Mutating a nanobody against Cas2

The target is the CRISPR-associated protein Cas2 from Roseobacteraceae.

Target sequence: MALFSITYDLVAEKDYDRLTDRLKELDTVKVQLSHWLLSADNSTIEVKDHLAGYIDEDDKLMVIEFSKKPAFTKAFQGTNNWLSRFF

Starting nanobody, numbered sequentially along the chain: QVQLQESGGGLVQAGDSLRLSCTTSGSISSIKAMGWFRQAPGEEREFGASIISNGFKEYADSVKGRFTISRDNAKNTVYLQMNSLKAEDTAVYYCAAGNSNEVRAVEAYDYWGQGTQVTVSS

Co-folded model of the target and the binder:
């Protein structure tokens, strides 16, 4: 099991629902407007390839694996609770 | 047009490990997802694990951390490694193949194997 930081820039409003609906189905938390954290038993490339199927070719997606507790000033409600399951 | 053959089931003790195999043949180029489902007596088939063509894997909460799905594309075979088996894992295990990203739903799978019995005694 690994933890991932997922960030995106979406050009079309339609991609918004496809990607975010899929992220809600996975073990995730939304931490900023276009930034989610994910727990999955997959590689960084597997996560990126999977999520790339939910966006268009002109959209941007980045997936970063992390192992240390992230630090932040503010995040959406639920972030600390989600992180406490792993740290 | 797609044939699935499970193997590896059996009777084991709680805490044991078991590895299931599922070999595919036929018109397999259109298959996007492979999955393992299980059915206990009197229950509906329930999702266990899945792997899609790009390698992304999903697991039911009840097996996450104990079961591992993997694929050997050279052998057209998908494996389910089941560790730390519990009595509640007793079921017929079915391999399934489909062309849908809704990998947790039985309806997403067009092809099914005959099933292999896994029995875990306490």
């Amino acid at each position: 099991m690994a933890l991932f930081s997922i960030t995106y820039d979406l050009v079309a409003e339609k991609d918004y629902d496809r990607l975010t609906d899929r992220l809600k189905e996975l073990d995730t938390v939304k931490v900023q407007l276009s930034h989610w954290l994910l727990s999955a038993d997959n590689s960084t490339i597997e996560v990126k390839d999977h999520l790339a199927g939910y966006i268009d070719e002109d959209d941007k997606l980045m997936v970063i694996e992390f192992s240390k507790k992230p630090a932040f000033t503010k995040a959406f409600q639920g972030t600390n609770n989600w992180l406490s399951r792993f740290f | 047009q797609v044939q699935l053959q499970e193997s590896g089931g059996g009777l084991v003790q709680a805490g044991d490990s078991l590895r299931l195999s599922c070999t595919t043949s036929g018109s397999i180029s259109s298959i996007k997802a492979m999955g393992w489902f299980r059915q206990a007596p009197g229950e509906e088939r329930e999702f266990g694990a899945s792997i899609i063509s790009n390698g992304f894997k999903e697991y039911a909460d009840s097996v996450k951390g104990r079961f591992t799905i993997s694929r050997d594309n050279a052998k057209n075979t998908v494996y389910l490694q089941m560790n730390s088996l519990k009595a509640e894992d007793t079921a017929v295990y079915y391999c399934a193949a489909g062309n849908s990203n809704e990998v947790r739903a039985v309806e997403a799978y067009d092809y099914w194997g005959q099933g292999t019995q896994v029995t875990v005694s306490s």

All structures and binding effects here are computed, not measured.

Round 1. N54->W and F56->T change the binder's CDR2 loop, where N54 rests against target D49 and F56 sits among target L26, N42, V47 and H50. The predicted effect on binding is unfavorable. No reliable binding mode emerges, possibly because threonine is too small and polar to replace the ring.

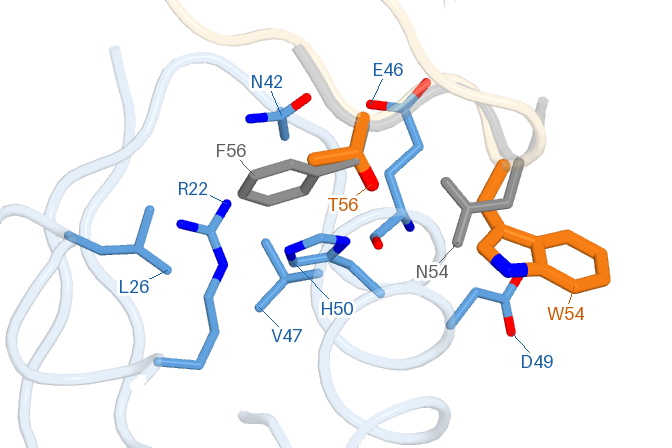
N54->W and F56->T overlaid on the earlier pose near target L26, D49 and H50, with old side chains gray, new ones orange and target residues blue. Dashes in these pictures mark polar contacts in a single prediction; only those that persist from model to model count as bonds in the text.

Round 2. I52->M, F56->I and Y59->V alter a light touch on target H50, the F56 packing and a contact with target D41. Versus the best design so far, still the starting one, the variant is predicted to bind worse. Its placement is uncertain; short, branched side chains may cover less surface than the two rings.

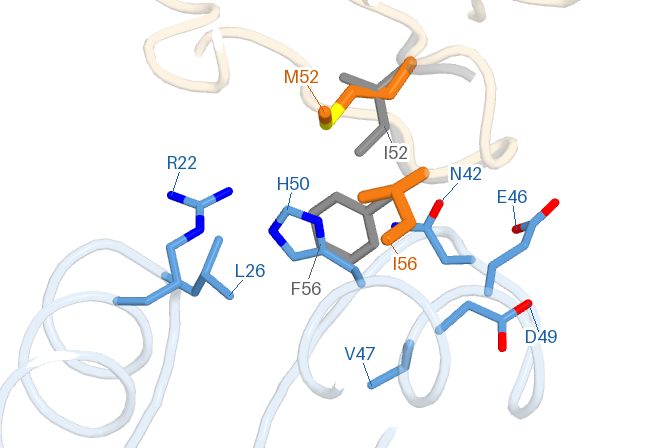
F56->I and I52->M overlaid on the earlier pose near target L26, V47 and H50.

Round 3. G55->Y, F56->N and K57->L replace consecutive CDR2 residues. G55 grazes target N42 and E46, while K57 hydrogen-bonds through its backbone to the former and salt-bridges the latter. The computed advantage goes to the starting design. The variant has no dependable pose, perhaps from losing nonpolar packing and a charge pair together.

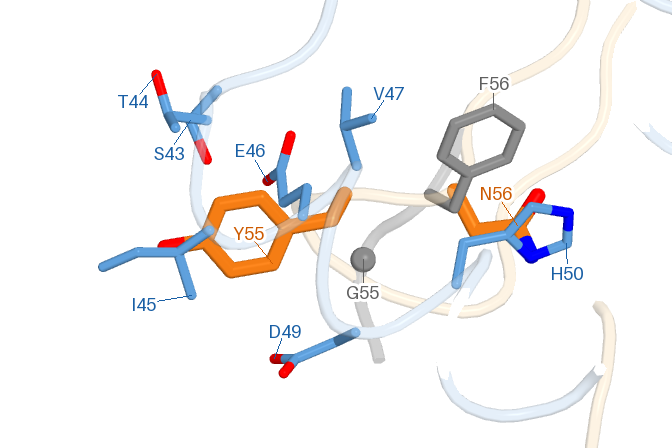
F56->N and G55->Y overlaid on the earlier pose near target E46, V47 and H50.

Round 4. N54->F and Y59->G replace the residues lying against target D49 and D41. Together they reduce predicted binding. The new contacts are unresolved, but glycine removes a side chain and may loosen the backbone.

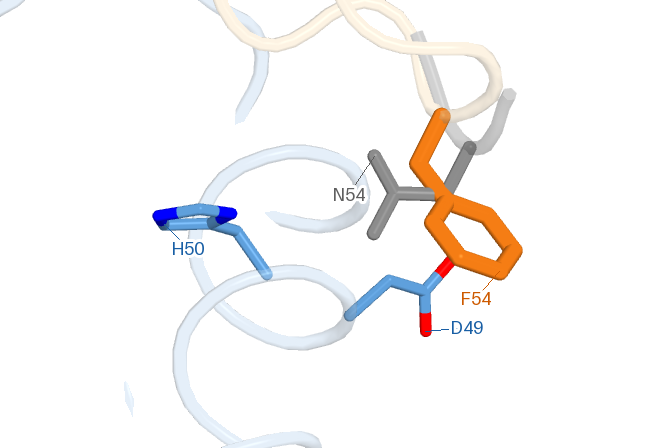
N54->F beside target D49 and H50.

Round 5. I52->F comes with G98->T and N101->E in CDR3. I52 and N101 only brush target H50 and Y54, respectively, and G98 has no lasting contact. Carrying these mutations, the binder is greatly improved in predicted binding, and all three are kept. F52 now packs against target H50, and E101 against target Y54, while T98 stays uninvolved in steady contact. Firming up two marginal contacts is a plausible reason, though no mutation is isolated.

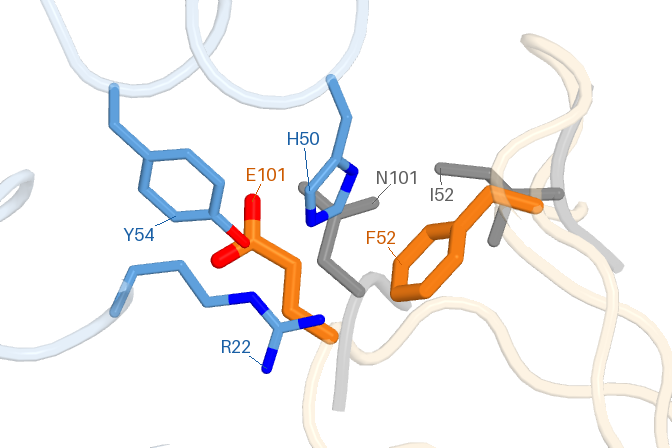
I52->F and N101->E with target R22, H50 and Y54.

Round 6. F52->L, E58->I and E101->N change both of those contacts and the CDR2 salt bridge from E58 to target R22. The computed verdict on binding is strongly unfavorable. The variant cannot be placed reliably, and reduced packing and the missing charge could both contribute.

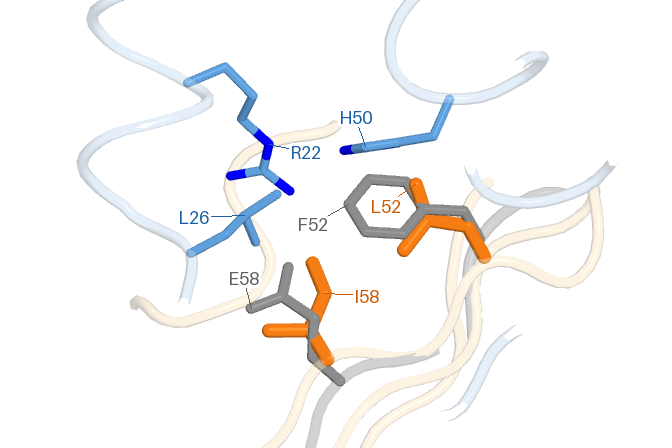
E58->I and F52->L with target R22, L26 and H50.

Round 7. N54->M and F56->P replace a residue now hydrogen-bonded to the target D49 backbone and the ring beside target L26 and H50. Versus the round 5 design, the variant is expected to bind far worse. No clear arrangement is found; proline may distort the loop, and methionine lacks asparagine's hydrogen-bonding amide.

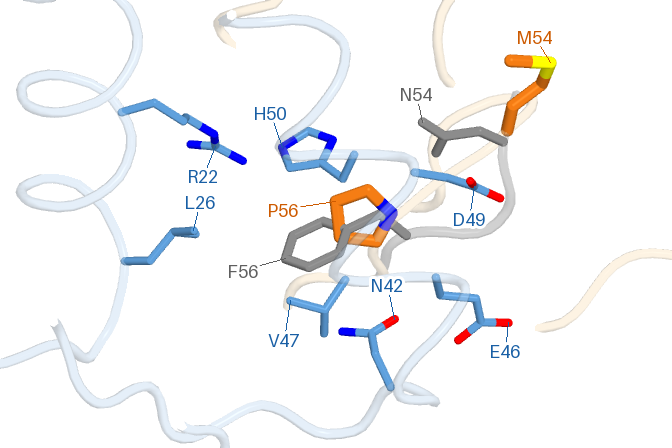
N54->M and F56->P overlaid on the earlier pose near target L26, D49 and H50.

Round 8. F52->Y, G55->P and E101->L affect packing against target H50, a glancing approach to target N42 and E46, and packing against target Y54. The predicted advantage stays with the best design so far. Y52 retains target H50 and hydrogen-bonds to target R22, and P55 meets target E46, but L101 hardly reaches target Y54. That loss, or strain from proline, may outweigh the added contacts.

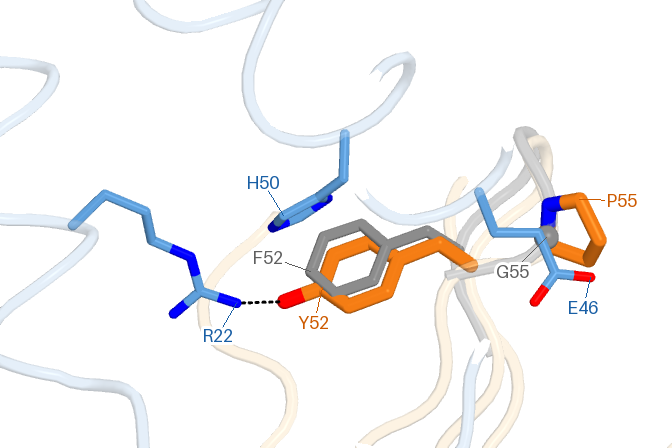
F52->Y and G55->P with target R22, E46 and H50.

Round 9. N54->R, G55->N and F56->S rewrite the CDR2 stretch that bonds to target D49, skims target E46 and covers target L26 and H50. They sharply reduce modelled binding. No trustworthy complex results, and serine is probably a poor substitute for a large nonpolar side chain.

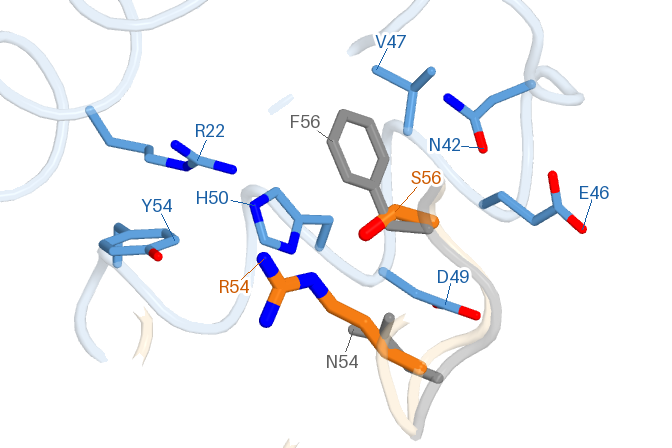
F56->S and N54->R overlaid on the earlier pose near target V47, D49 and H50.

Round 10. F52->P, N54->Q and Y59->H change the partners of target H50, D49 and D41. Carrying them, the binder is severely impaired in predicted binding relative to the best design so far. Its pose is undetermined, so contacts cannot show which mutation is responsible.

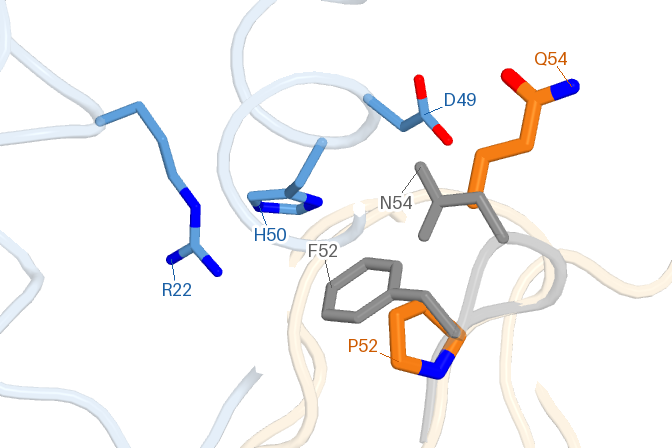
N54->Q and F52->P overlaid on the earlier pose near target R22, D49 and H50.

Round 11. F56->L and K57->L put leucines in place of the ring against target L26 and H50 and the lysine paired with target E46. The prediction for binding is very unfavorable. The geometry is unclear; leucine cannot form the salt bridge and may fit the ring's site poorly.

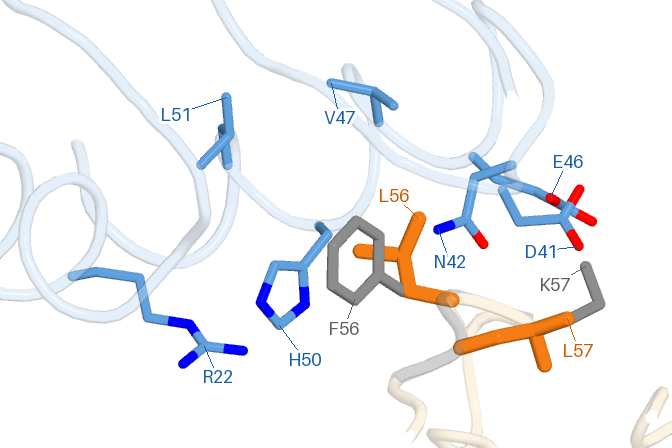
F56->L and K57->L overlaid on the earlier pose near target N42, E46 and H50.

Round 12. F52->Y, K57->R and E58->R alter packing against target H50 and the salt bridges to target E46 and R22. Versus the round 5 design, the variant is predicted to bind worse. Y52 again bonds to target R22, and R57 keeps its salt bridge while adding hydrogen bonds to target N42 and the D41 backbone. However, R58, lying against target L26, brings a positive charge close to target R22. Repulsion may outweigh those gains.

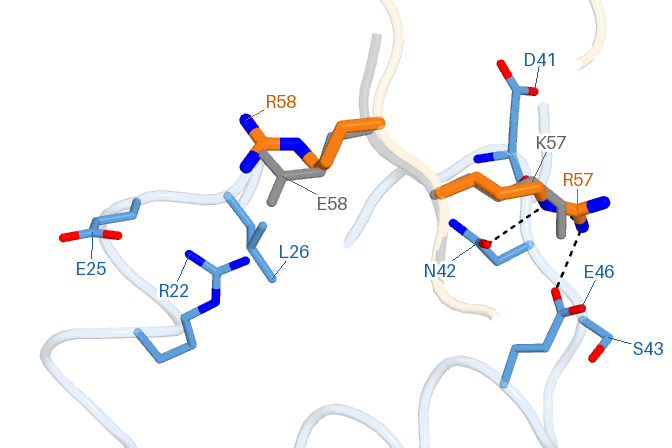
K57->R and E58->R with target R22, D41, N42 and E46.

Round 13. N54->D and F56->M replace the hydrogen-bond partner of the target D49 backbone and the ring among target L26, N42, V47 and H50. The computed advantage goes to the variant, and both mutations carry forward. D54 hydrogen-bonds to and leans on target H50, while M56 keeps the packing against target L26 and H50. Nearby, F52 reaches target R22, the G55 backbone bonds to target N42, and K57 gives up its target E46 salt bridge and settles against target D41. Flexible, unbranched methionine may preserve nonpolar contact while letting the loop adjust, although aspartate could equally drive the gain.

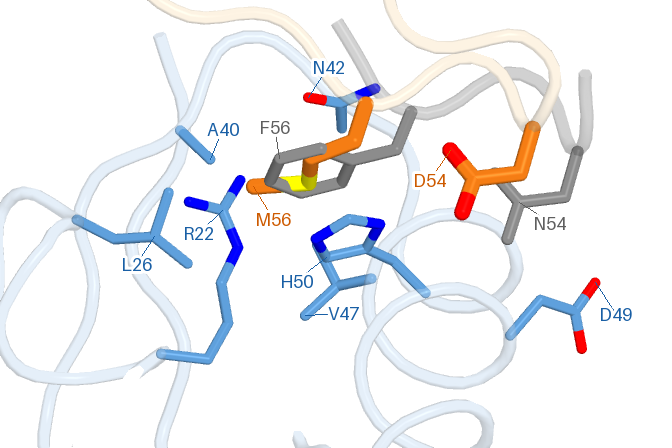
F56->M and N54->D with target L26, N42, D49 and H50.

Round 14. F52->E, K57->R and Y59->K replace the ring against target R22 and H50 and two partners of target D41, which now salt-bridges K57 and hydrogen-bonds to Y59. They greatly reduce predicted binding. E52 pairs with target R22 but loses target H50, and the salt bridge to target D41 passes from position 57 to K59. Charge pairs must compete with water and may not repay the lost aromatic packing.

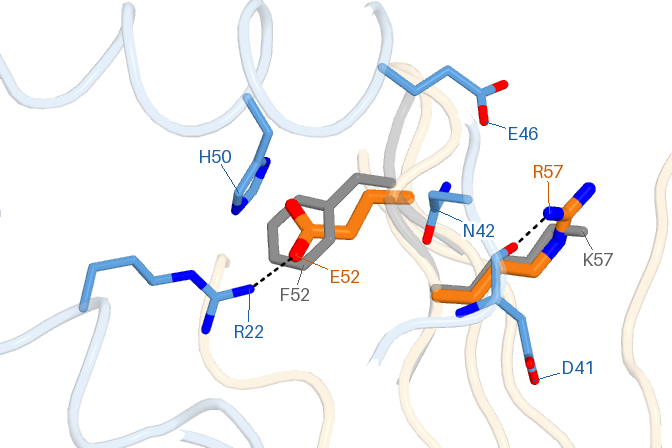
K57->R and F52->E with target R22, D41, N42 and H50.

Round 15. G55->Y and E102->K change a glycine whose backbone bonds to target N42 and a CDR3 residue without a stable contact. Carrying both, the binder is improved in predicted binding over the round 13 design and becomes the best design so far. Y55 keeps the backbone bond and packs against target E46, and K57 gains a hydrogen bond to the target D41 backbone. The added packing is a likely contributor. K102 finds no steady partner, but its charge could suit this acidic target surface.

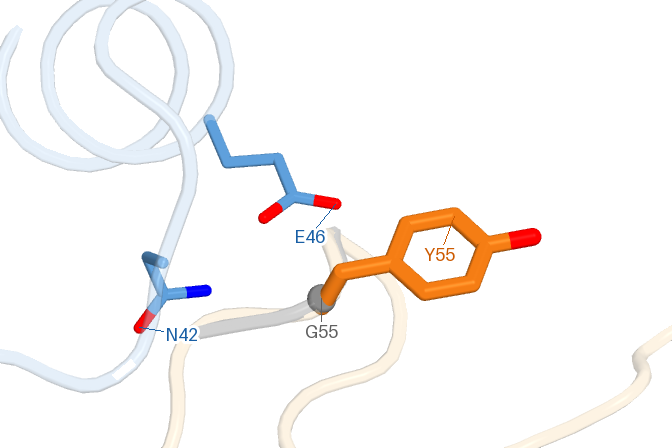
G55->Y beside target N42 and E46.

Round 16. E58->F and R104->Y replace the glutamate that salt-bridges target R22 and rests on target L26, and a CDR3 arginine grazing target E25. The modelled advantage lies with the round 15 design. F58 packs against target R22 and L26, Y104 hydrogen-bonds to target E25, and M56 and E101 gain contacts. Yet target R22 loses both the salt bridge and its packing with F52, which may matter more.

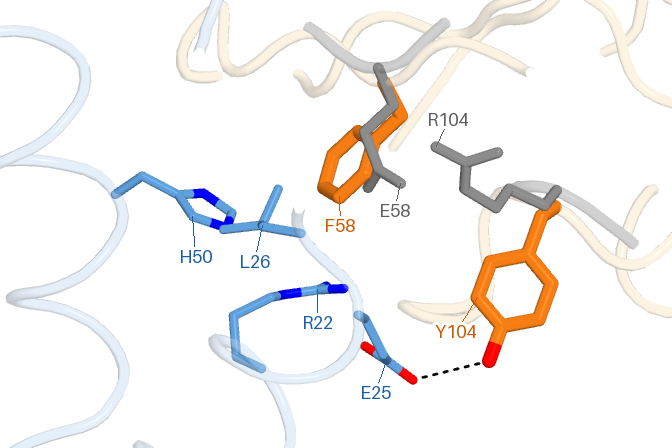
E58->F and R104->Y with target R22, E25 and L26.

Round 17. Y55->G, E58->K and D110->Q change the ring against target E46, the acidic partner of target R22 and a CDR3 residue with no persistent contact. The computed effect on binding is strongly unfavorable. No convincing pose appears; glycine gives up packing, and lysine probably repels target R22.

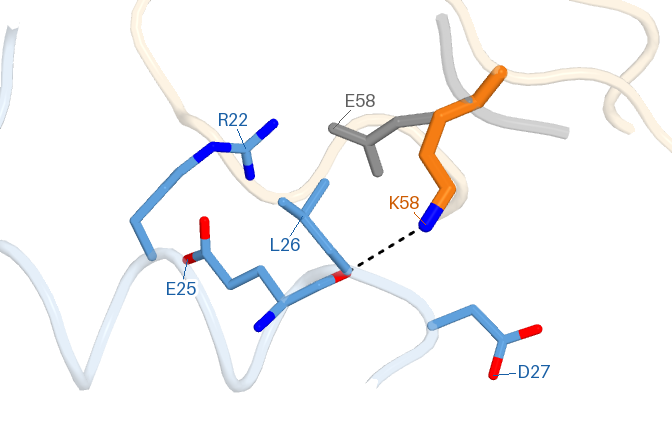
E58->K with target R22, E25, L26 and D27.

Round 18. E58->F and Y59->F remove the charge paired with target R22 and the hydroxyl of the tyrosine bonded to target D41. Versus the best design so far, the variant is predicted to bind worse. F58 again lies on target R22 and L26 as F52 loses target R22, and F59 scarcely meets target D41. Extra contacts from M56, E101 and framework K64 apparently do not offset these losses.

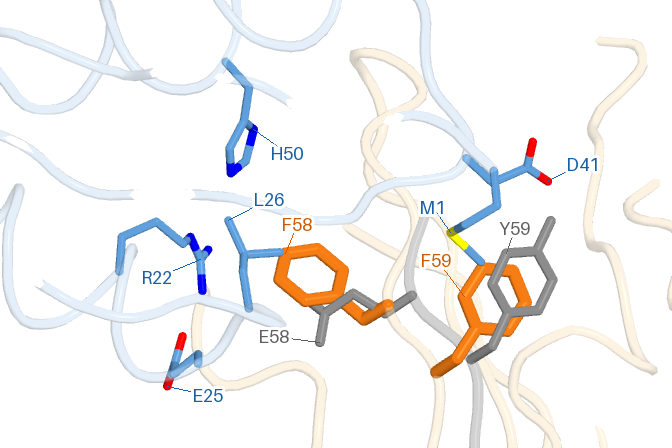
E58->F and Y59->F with target R22, L26 and D41.

The best design overall comes from round 15 and is predicted to bind far better than the start. It carries I52->F, N54->D, G55->Y, F56->M, G98->T, N101->E and E102->K.

Final sequence: QVQLQESGGGLVQAGDSLRLSCTTSGSISSIKAMGWFRQAPGEEREFGASIFSDYMKEYADSVKGRFTISRDNAKNTVYLQMNSLKAEDTAVYYCAATNSEKVRAVEAYDYWGQGTQVTVSS

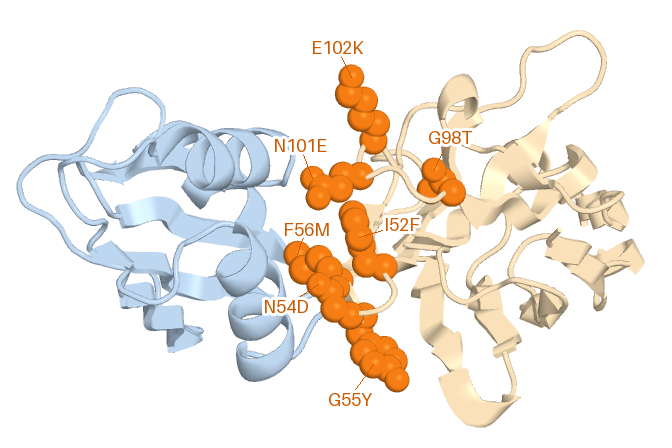
The final complex, with the target pale blue, the binder pale orange and side chains that differ from the start as orange spheres.

The predictions favor an interface carried by CDR2, although every mutation comes in a group, so individual preferences are inferences. Around target H50, they favor phenylalanine at binder position 52, a hydrogen-bonding aspartate at 54, and methionine at 56, which also covers target L26. Along target D41, N42 and E46, they favor tyrosine at 55, lysine at 57 and tyrosine, with its hydroxyl, at 59. Position 58 is best left as glutamate facing target R22, since every variant replacing it fares worse. Outside CDR2, E101 packs against and hydrogen-bonds to target Y54, and the untested framework K64 salt-bridges target D27 while sitting near the like charge of target R85.

The predictions disfavor a positive charge at binder position 58, proline in CDR2, and small, polar or branched aliphatic side chains at 56. Added contacts are no guarantee of better predicted binding, especially when they cost the salt bridge to target R22 or the packing against target H50.